Q: The target is a bacterial glutathione peroxidase: MSIYSFAGVTPAGKEVPFTEYEGKVLLIANTASKCGLTPQYGELQKLYEQYGEQGLVVLGFPCNQFAGQEPGTSEEAAEFCQINYGVSFPVFAKVDVNGPEASKLFEYLKEQQPGEGESSDIQWNFTKFLVDRSGNVTARVEPKESPETMKDSIESLL

The starting minibinder is: SNPYMRIFAARNGDKIPKLIAHYGKKGLTDAETEEVISEVLAANPDLVLNPKKDVDLFLAILRAGRERVKAKAAAQ

Predicted complex (target, then binder):
Amino acid sequence: MSIYSFAGVTPAGKEVPFTEYEGKVLLIANTASKCGLTPQYGELQKLYEQYGEQGLVVLGFPCNQFAGQEPGTSEEAAEFCQINYGVSFPVFAKVDVNGPEASKLFEYLKEQQPGEGESSDIQWNFTKFLVDRSGNVTARVEPKESPETMKDSIESLL
Amino acid sequence: SNPYMRIFAARNGDKIPKLIAHYGKKGLTDAETEEVISEVLAANPDLVLNPKKDVDLFLAILRAGRERVKAKAAAQ
């Protein structure tokens, strides 16, 4: 099974197969609008602006599972980050990342990069994953580690 | 504007031009967007008066703006 067997769903309900991202370096994050870490959207946007022409794509997945910090609709979550943080990278419809209704993409990401704890579960808003140009999930970055710390890893994969 | 507009502008003044630009691209005039903001503030004084609810207030504005865009498009 590869990451390219998955798809994201846009806030408007359009399916986007991950085969569209073949050959790109991917940064995949679960996000929220009402979190103390929500300013990380700005840092993610800066990475996208800096590395996008070299093949970085940032993919945001809003999620309400951590303290109910994404209470709006998928459309509202996308508009929120666009307006408040200038986000221009793809932001998909809201997903679960843990539990029985978890996104298959996030189950795969957790399987490939289970993290340091007793469980592979996503721990909080703004957990980040890196995917190399061949589709290998090469890193998992915990919520409190800012996107800026990922520059060297991203550059090594470009 | 209503007294809640002054409170909103004091805490979120940078958001007003951003909302105007956003909804301008969707076909609302500046005045229409300001009306949406004013109406939401007047309807939700509890959100306006509580700084911890700024994101909830902003989401309420987005919901109302989306509805205004839909209503304007349907009238054309």

How does it sit?

A: Binder helix 4 lays Val55, Phe58, Leu59 and Leu62 around target Phe80, while its Asp56, Arg63 and Arg66 form salt bridges with target Lys34, Glu76 and Glu79, respectively. Binder helix 1 rests against target Glu79, Ile83 and Asn84. Every structure here, and every gain, loss or tie, is computed rather than measured.

Q: How does the binder fare with arginine in place of Tyr23, tyrosine in place of Lys26 and leucine in place of Arg63?

A: It scores far below the start, and no reliable pose emerges. Binder Tyr23 and Lys26 only graze target Glu79, whereas Arg63 pairs with target Glu76. Leucine cannot form that salt bridge, which may contribute.

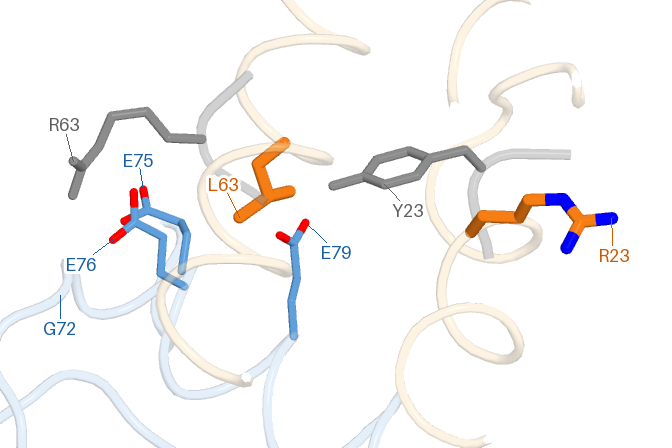
Binder Leu63 and Arg23, overlaid on the earlier pose near target Glu76 and Glu79, with old side chains gray, new ones orange and target residues blue. Throughout, dashed lines are the polar contacts of just the one model drawn; the text counts only contacts that most of the models share.

Q: What about leucine in place of Phe58 and alanine in place of Leu62?

A: This candidate also scores far below the start, with its placement uncertain. Both original side chains cover target Phe80, and smaller ones probably leave that hydrophobic patch poorly filled.

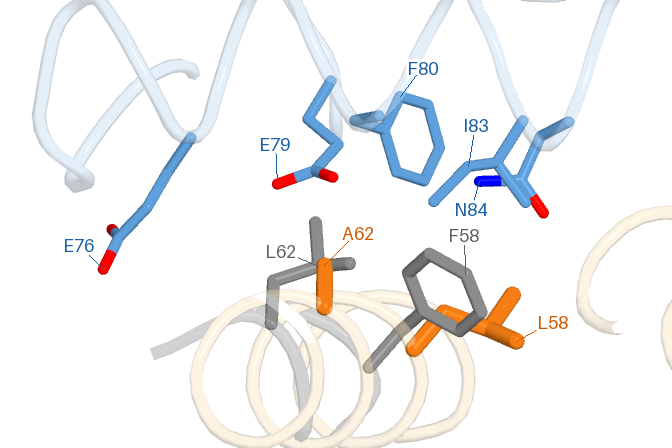
Binder replacements Ala62 and Leu58, with target Glu79, Phe80 and Ile83.

Q: And methionine in place of both Phe58 and Leu59, with tyrosine in place of Leu62?

A: Far below the start, without a dependable pose. All three originals touch target Phe80. Flexible methionines and a tyrosine hydroxyl may suit it less well, though their effects cannot be separated.

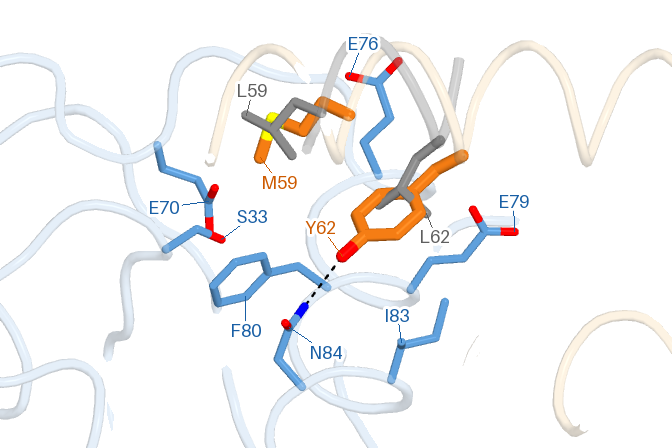
Binder replacements Tyr62 and Met59, with target Glu79, Phe80 and Ile83.

Q: Methionine in place of Phe58, with aspartate in place of Leu62?

A: The pair scores far below the start and finds no convincing fit. Binder Leu62 lies against target Glu79 and Phe80, so aspartate would probably face both a like charge and a nonpolar ring.

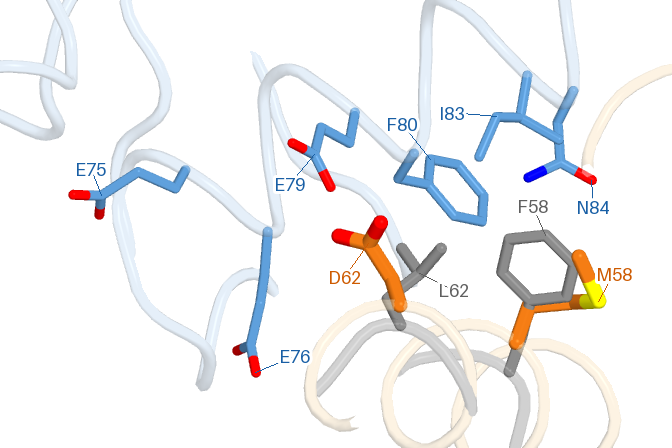
Binder replacements Asp62 and Met58, with target Glu79 and Phe80.

Q: What comes of glutamate in place of Asp56 and arginine in place of Phe58?

A: A score far below the start, and no trustworthy pose. Glutamate keeps the charge that pairs with target Lys34, so suspicion falls on arginine, which puts a charge where a ring covers target Phe80 and Ile83.

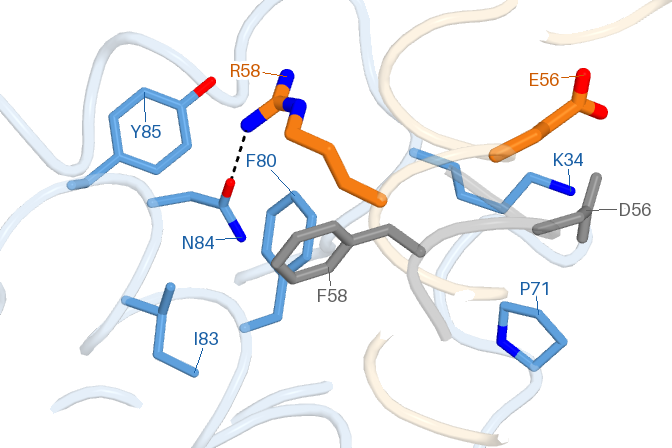
Binder replacements Arg58 and Glu56, with target Lys34, Phe80 and Ile83.

Q: Tyrosine in place of Leu19 and aspartate in place of Arg63?

A: Again far below the start, with the docking unresolved. Binder Leu19 only brushes target Ile83. Aspartate reverses the charge facing target Glu76, plausibly turning attraction into repulsion.

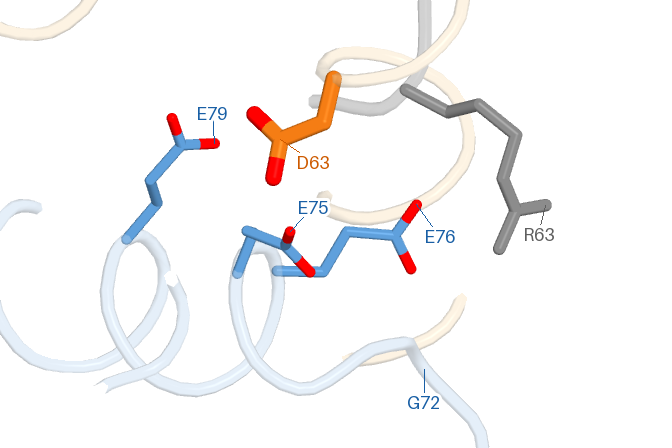
Binder replacement Asp63, overlaid on the earlier pose near target Glu75, Glu76 and Glu79.

Q: How about leucine in place of both Gly65 and Arg66?

A: This scores above the start and becomes the running best. Binder Leu66 gives up the arginine's salt bridge to target Glu79 but lies along target Glu75, Glu76 and Glu79, whose side chains offer carbon surface as well as charge. Target Glu79 gains a hydrogen bond from binder Tyr23 and a salt bridge from binder Lys26. Binder Leu65 makes no lasting target contact, though replacing glycine may steady the helix.

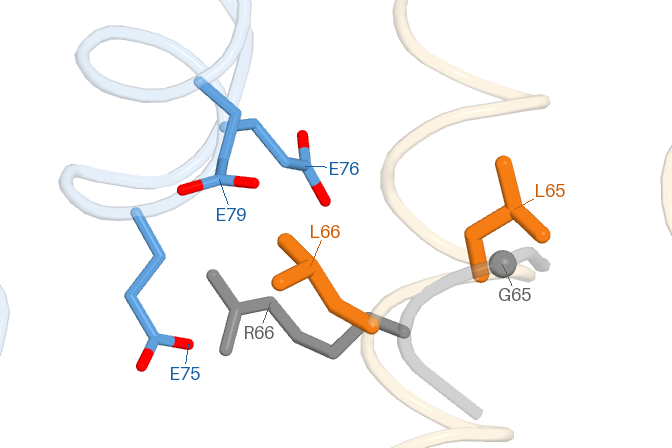
Binder replacements Leu66 and Leu65, with target Glu75, Glu76 and Glu79.

Q: From there, isoleucine in place of Leu19, methionine in place of Phe58 and arginine in place of Leu66?

A: The candidate scores far below the running best. Binder Ile19 still meets target Ile83, and the arginine bridges to target Glu76 and Glu79. Methionine, however, keeps target Phe80 while losing target Ile83 and Asn84, and contacts elsewhere slip. The added salt bridges apparently cannot make up for that.

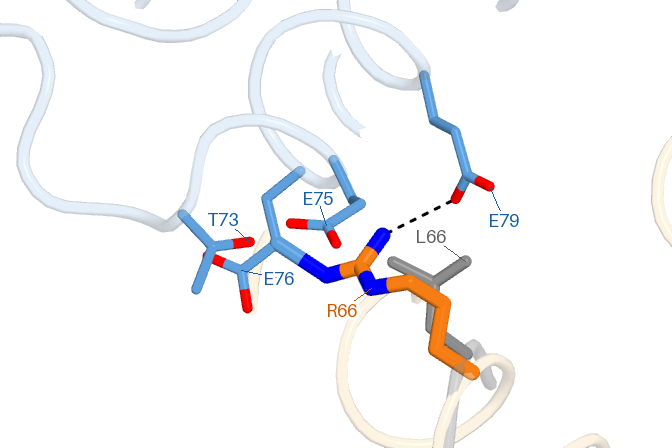
Binder replacement Arg66, with target Glu75, Glu76 and Glu79.

Q: Glutamate in place of Lys15 and lysine in place of Arg63?

A: That scores below the running best. Binder position 15 loses its hydrogen bond to target Asn84 and now hardly reaches it, while Lys63 touches target Glu76 without a salt bridge.

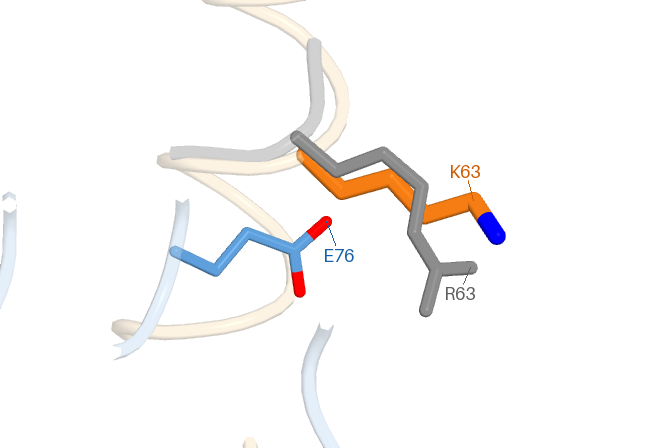
Binder replacement Lys63, with target Glu76.

Q: What of lysine in place of both Leu59 and Leu62, with asparagine in place of Arg63?

A: It scores far below the running best, with no credible pose. Charges replace the leucines covering target Phe80, and asparagine cannot form the salt bridge to target Glu76. Either could be costly.

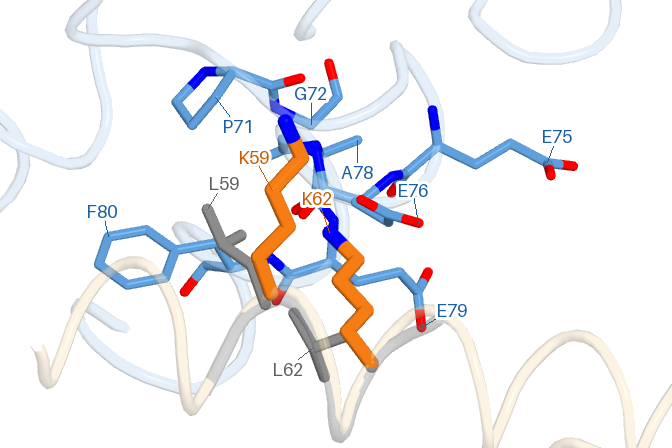
Binder replacements Lys62 and Lys59, overlaid on the earlier pose near target Pro71, Glu79 and Phe80.

Q: Aspartate in place of His22, glutamate in place of Arg63 and valine in place of Leu66?

A: Far below the running best, and its placement is uncertain. Binder His22 hydrogen-bonds to target Glu79 and binder Arg63 pairs with target Glu76, so both new acids would probably be repelled. Valine also has less reach than leucine.

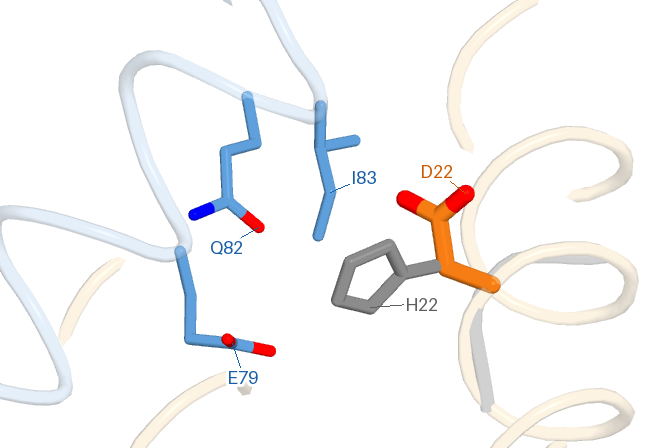
Binder replacement Asp22, overlaid on the earlier pose near target Glu79, Gln82 and Ile83.

Q: And glutamate in place of Asp56, with lysine in place of Arg63?

A: This scores about level with the running best and is not carried forward. Glutamate preserves the salt bridge to target Lys34, while lysine only skims target Glu76. The arginine's bridge thus seems dispensable here, which points to binder Glu15 in the earlier lysine candidate's decline.

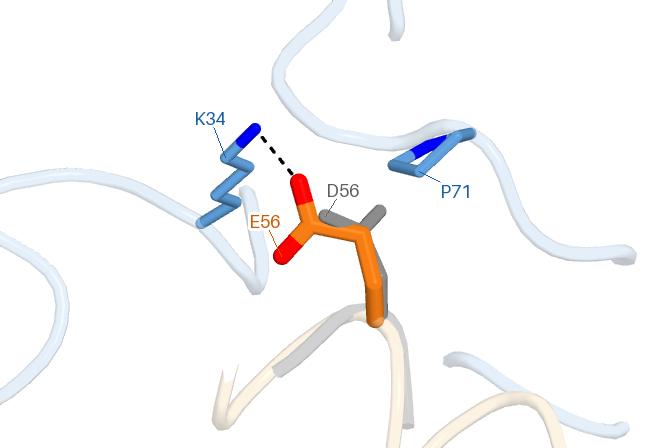
Binder replacement Glu56, with target Lys34 and Pro71.

Q: Lysine in place of Ile20, with phenylalanine in place of both Leu59 and Leu62?

A: Together they score above the running best, and all are kept. Binder Phe59 retains target Pro71 and Phe80 and adds target Ser33 and Glu76. Binder Phe62 extends to target Ile83, while the lysine has no stable target contact. The larger rings may fill the interface well enough to offset the polar links lost from binder Lys15 and Lys26.

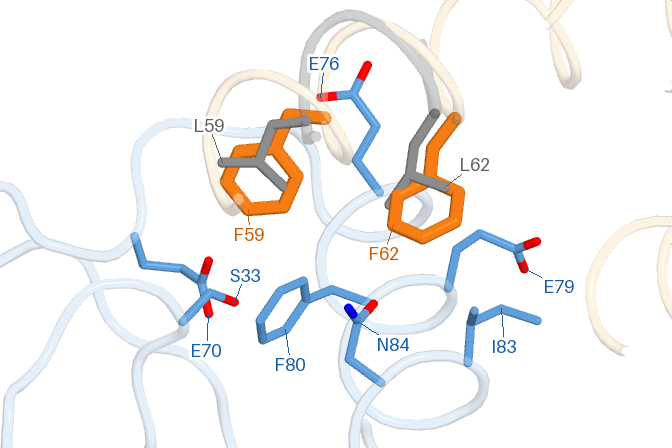
Binder replacements Phe59 and Phe62, with target Ser33, Glu76, Phe80 and Ile83.

Q: What about leucine in place of Phe58 and glutamate in place of Phe59?

A: The score falls far below the running best, and no pose is convincing. Binder Phe58 by now rests only on target Asn84, but Phe59 has broad contacts that include target Pro71 and Phe80. Burying an acid there is probably unfavorable.

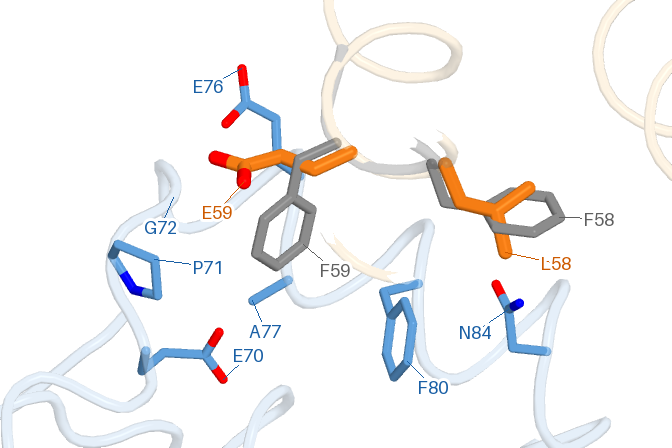
Binder replacements Glu59 and Leu58, overlaid on the earlier pose near target Pro71, Glu76, Phe80 and Asn84.

Q: Leucine in place of Lys15 and isoleucine in place of Leu19?

A: This candidate scores above the running best and takes its place. The new residues touch target Asn84 and Ile83, respectively, just as the old ones do, and binder Phe58 regains target Phe80. A subtle improvement in seating may be responsible.

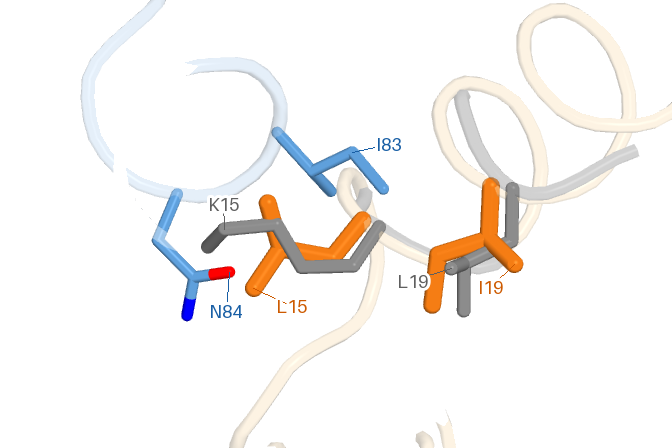
Binder replacements Leu15 and Ile19, with target Ile83 and Asn84.

Q: Tryptophan in place of Tyr23 and arginine in place of Lys26?

A: They score far below the running best. Arginine gains a salt bridge to target Glu79, but tryptophan trades the tyrosine's hydrogen bond there for contact with target Ile83. Binder Leu15 and Ile19 lose their packing, suggesting that the bulky ring displaces helix 1.

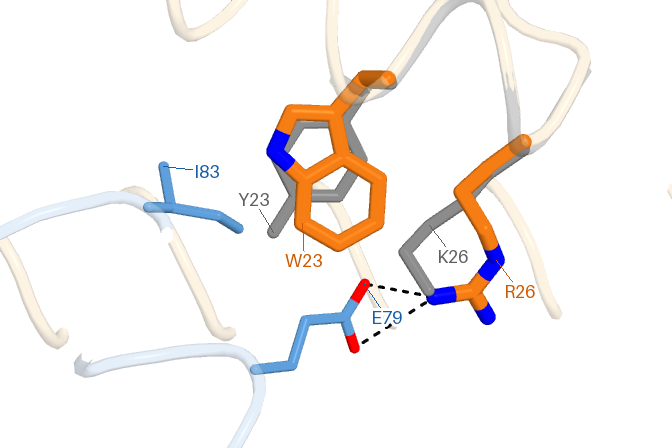
Binder replacements Trp23 and Arg26 near target Glu79 and Ile83, with the old binder overlaid on the new pose.

Q: How do phenylalanine in place of Leu15, glutamate in place of Asp56 and tryptophan in place of Phe59 fare?

A: Far below the running best. The first two preserve their contacts with target Asn84 and Lys34. Tryptophan reaches target Lys34 but loses target Gly72 and Phe80, so it may be too large to sit as phenylalanine does.

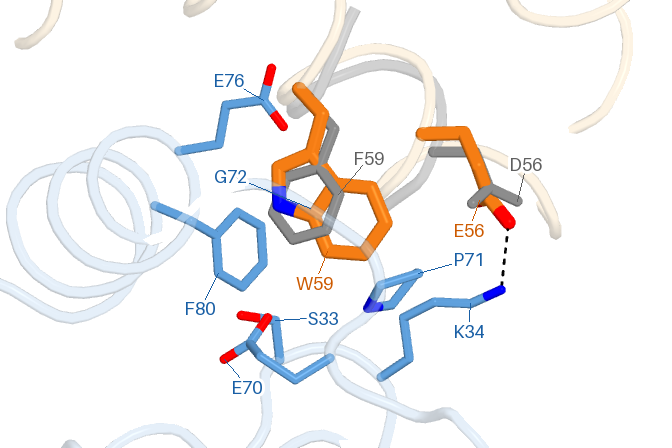
Binder replacements Trp59 and Glu56, with target Lys34, Pro71, Gly72 and Phe80.

Q: Arginine in place of His22 and asparagine in place of Leu66?

A: This one scores below the running best. Arginine forms a salt bridge with target Glu79 and a hydrogen bond with target Gln82, but asparagine gives up the leucine's packing and merely grazes target Glu75. Binder Tyr23 loses its hydrogen bond and binder Lys70 its salt bridge to target Glu75. The losses seem to outweigh the gains.

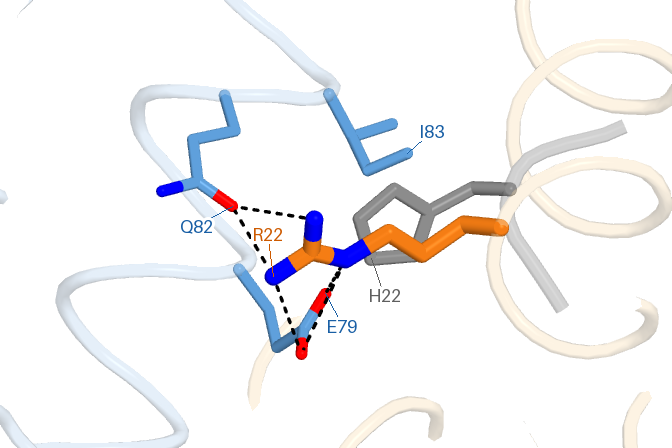
Binder replacement Arg22, with target Glu79, Gln82 and Ile83.

Q: Isoleucine in place of His22 and asparagine in place of Arg63?

A: The pair scores far below the running best and cannot be placed reliably. Isoleucine cannot supply the hydrogen bond to target Glu79, nor asparagine the charge facing target Glu76, which may leave that acidic stretch short of partners.

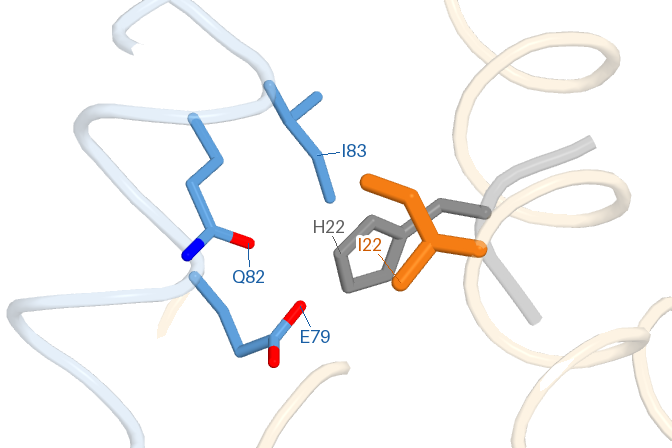
Binder replacement Ile22, with target Glu79, Gln82 and Ile83.

Q: Which design is best overall?

A: The one carrying Leu15, Ile19, Lys20, Phe59, Phe62, Leu65 and Leu66. It scores far above the start and has a confidently predicted interface: SNPYMRIFAARNGDLIPKIKAHYGKKGLTDAETEEVISEVLAANPDLVLNPKKDVDLFFAIFRALLERVKAKAAAQ

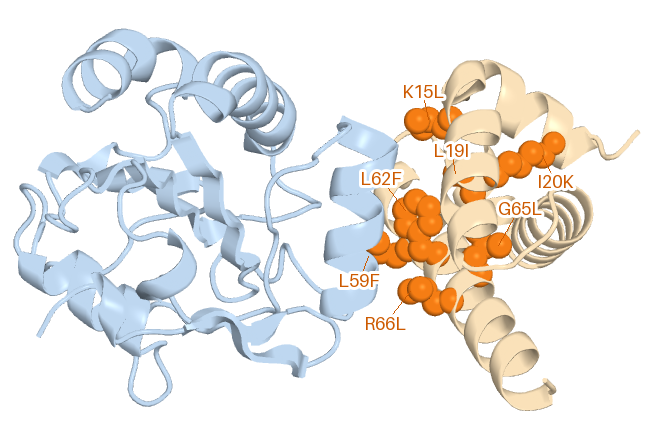
The final complex, with the target pale blue, the binder pale orange and side chains that differ from the start as orange spheres.

Q: What does this target want from a binder?

A: The predictions favor a hydrophobic cluster around target Phe80, made of binder Val55 and phenylalanines at 58, 59 and 62, with binder Leu15 and Ile19 against target Asn84 and Ile83. Along the target's acidic Glu75, Glu76 and Glu79, they favor hydrogen bonds from binder His22 and Tyr23, positive charges at 63 and 70, and leucine packing at 66. An acid at binder position 56 complements target Lys34.

They disfavor replacing binder Phe58, adding charge to the cluster, acids at 22 or 63, and tryptophan at 23 or 59. Extra salt bridges do not appear to repay lost packing. Because every candidate combines replacements, each preference at a single position remains an inference.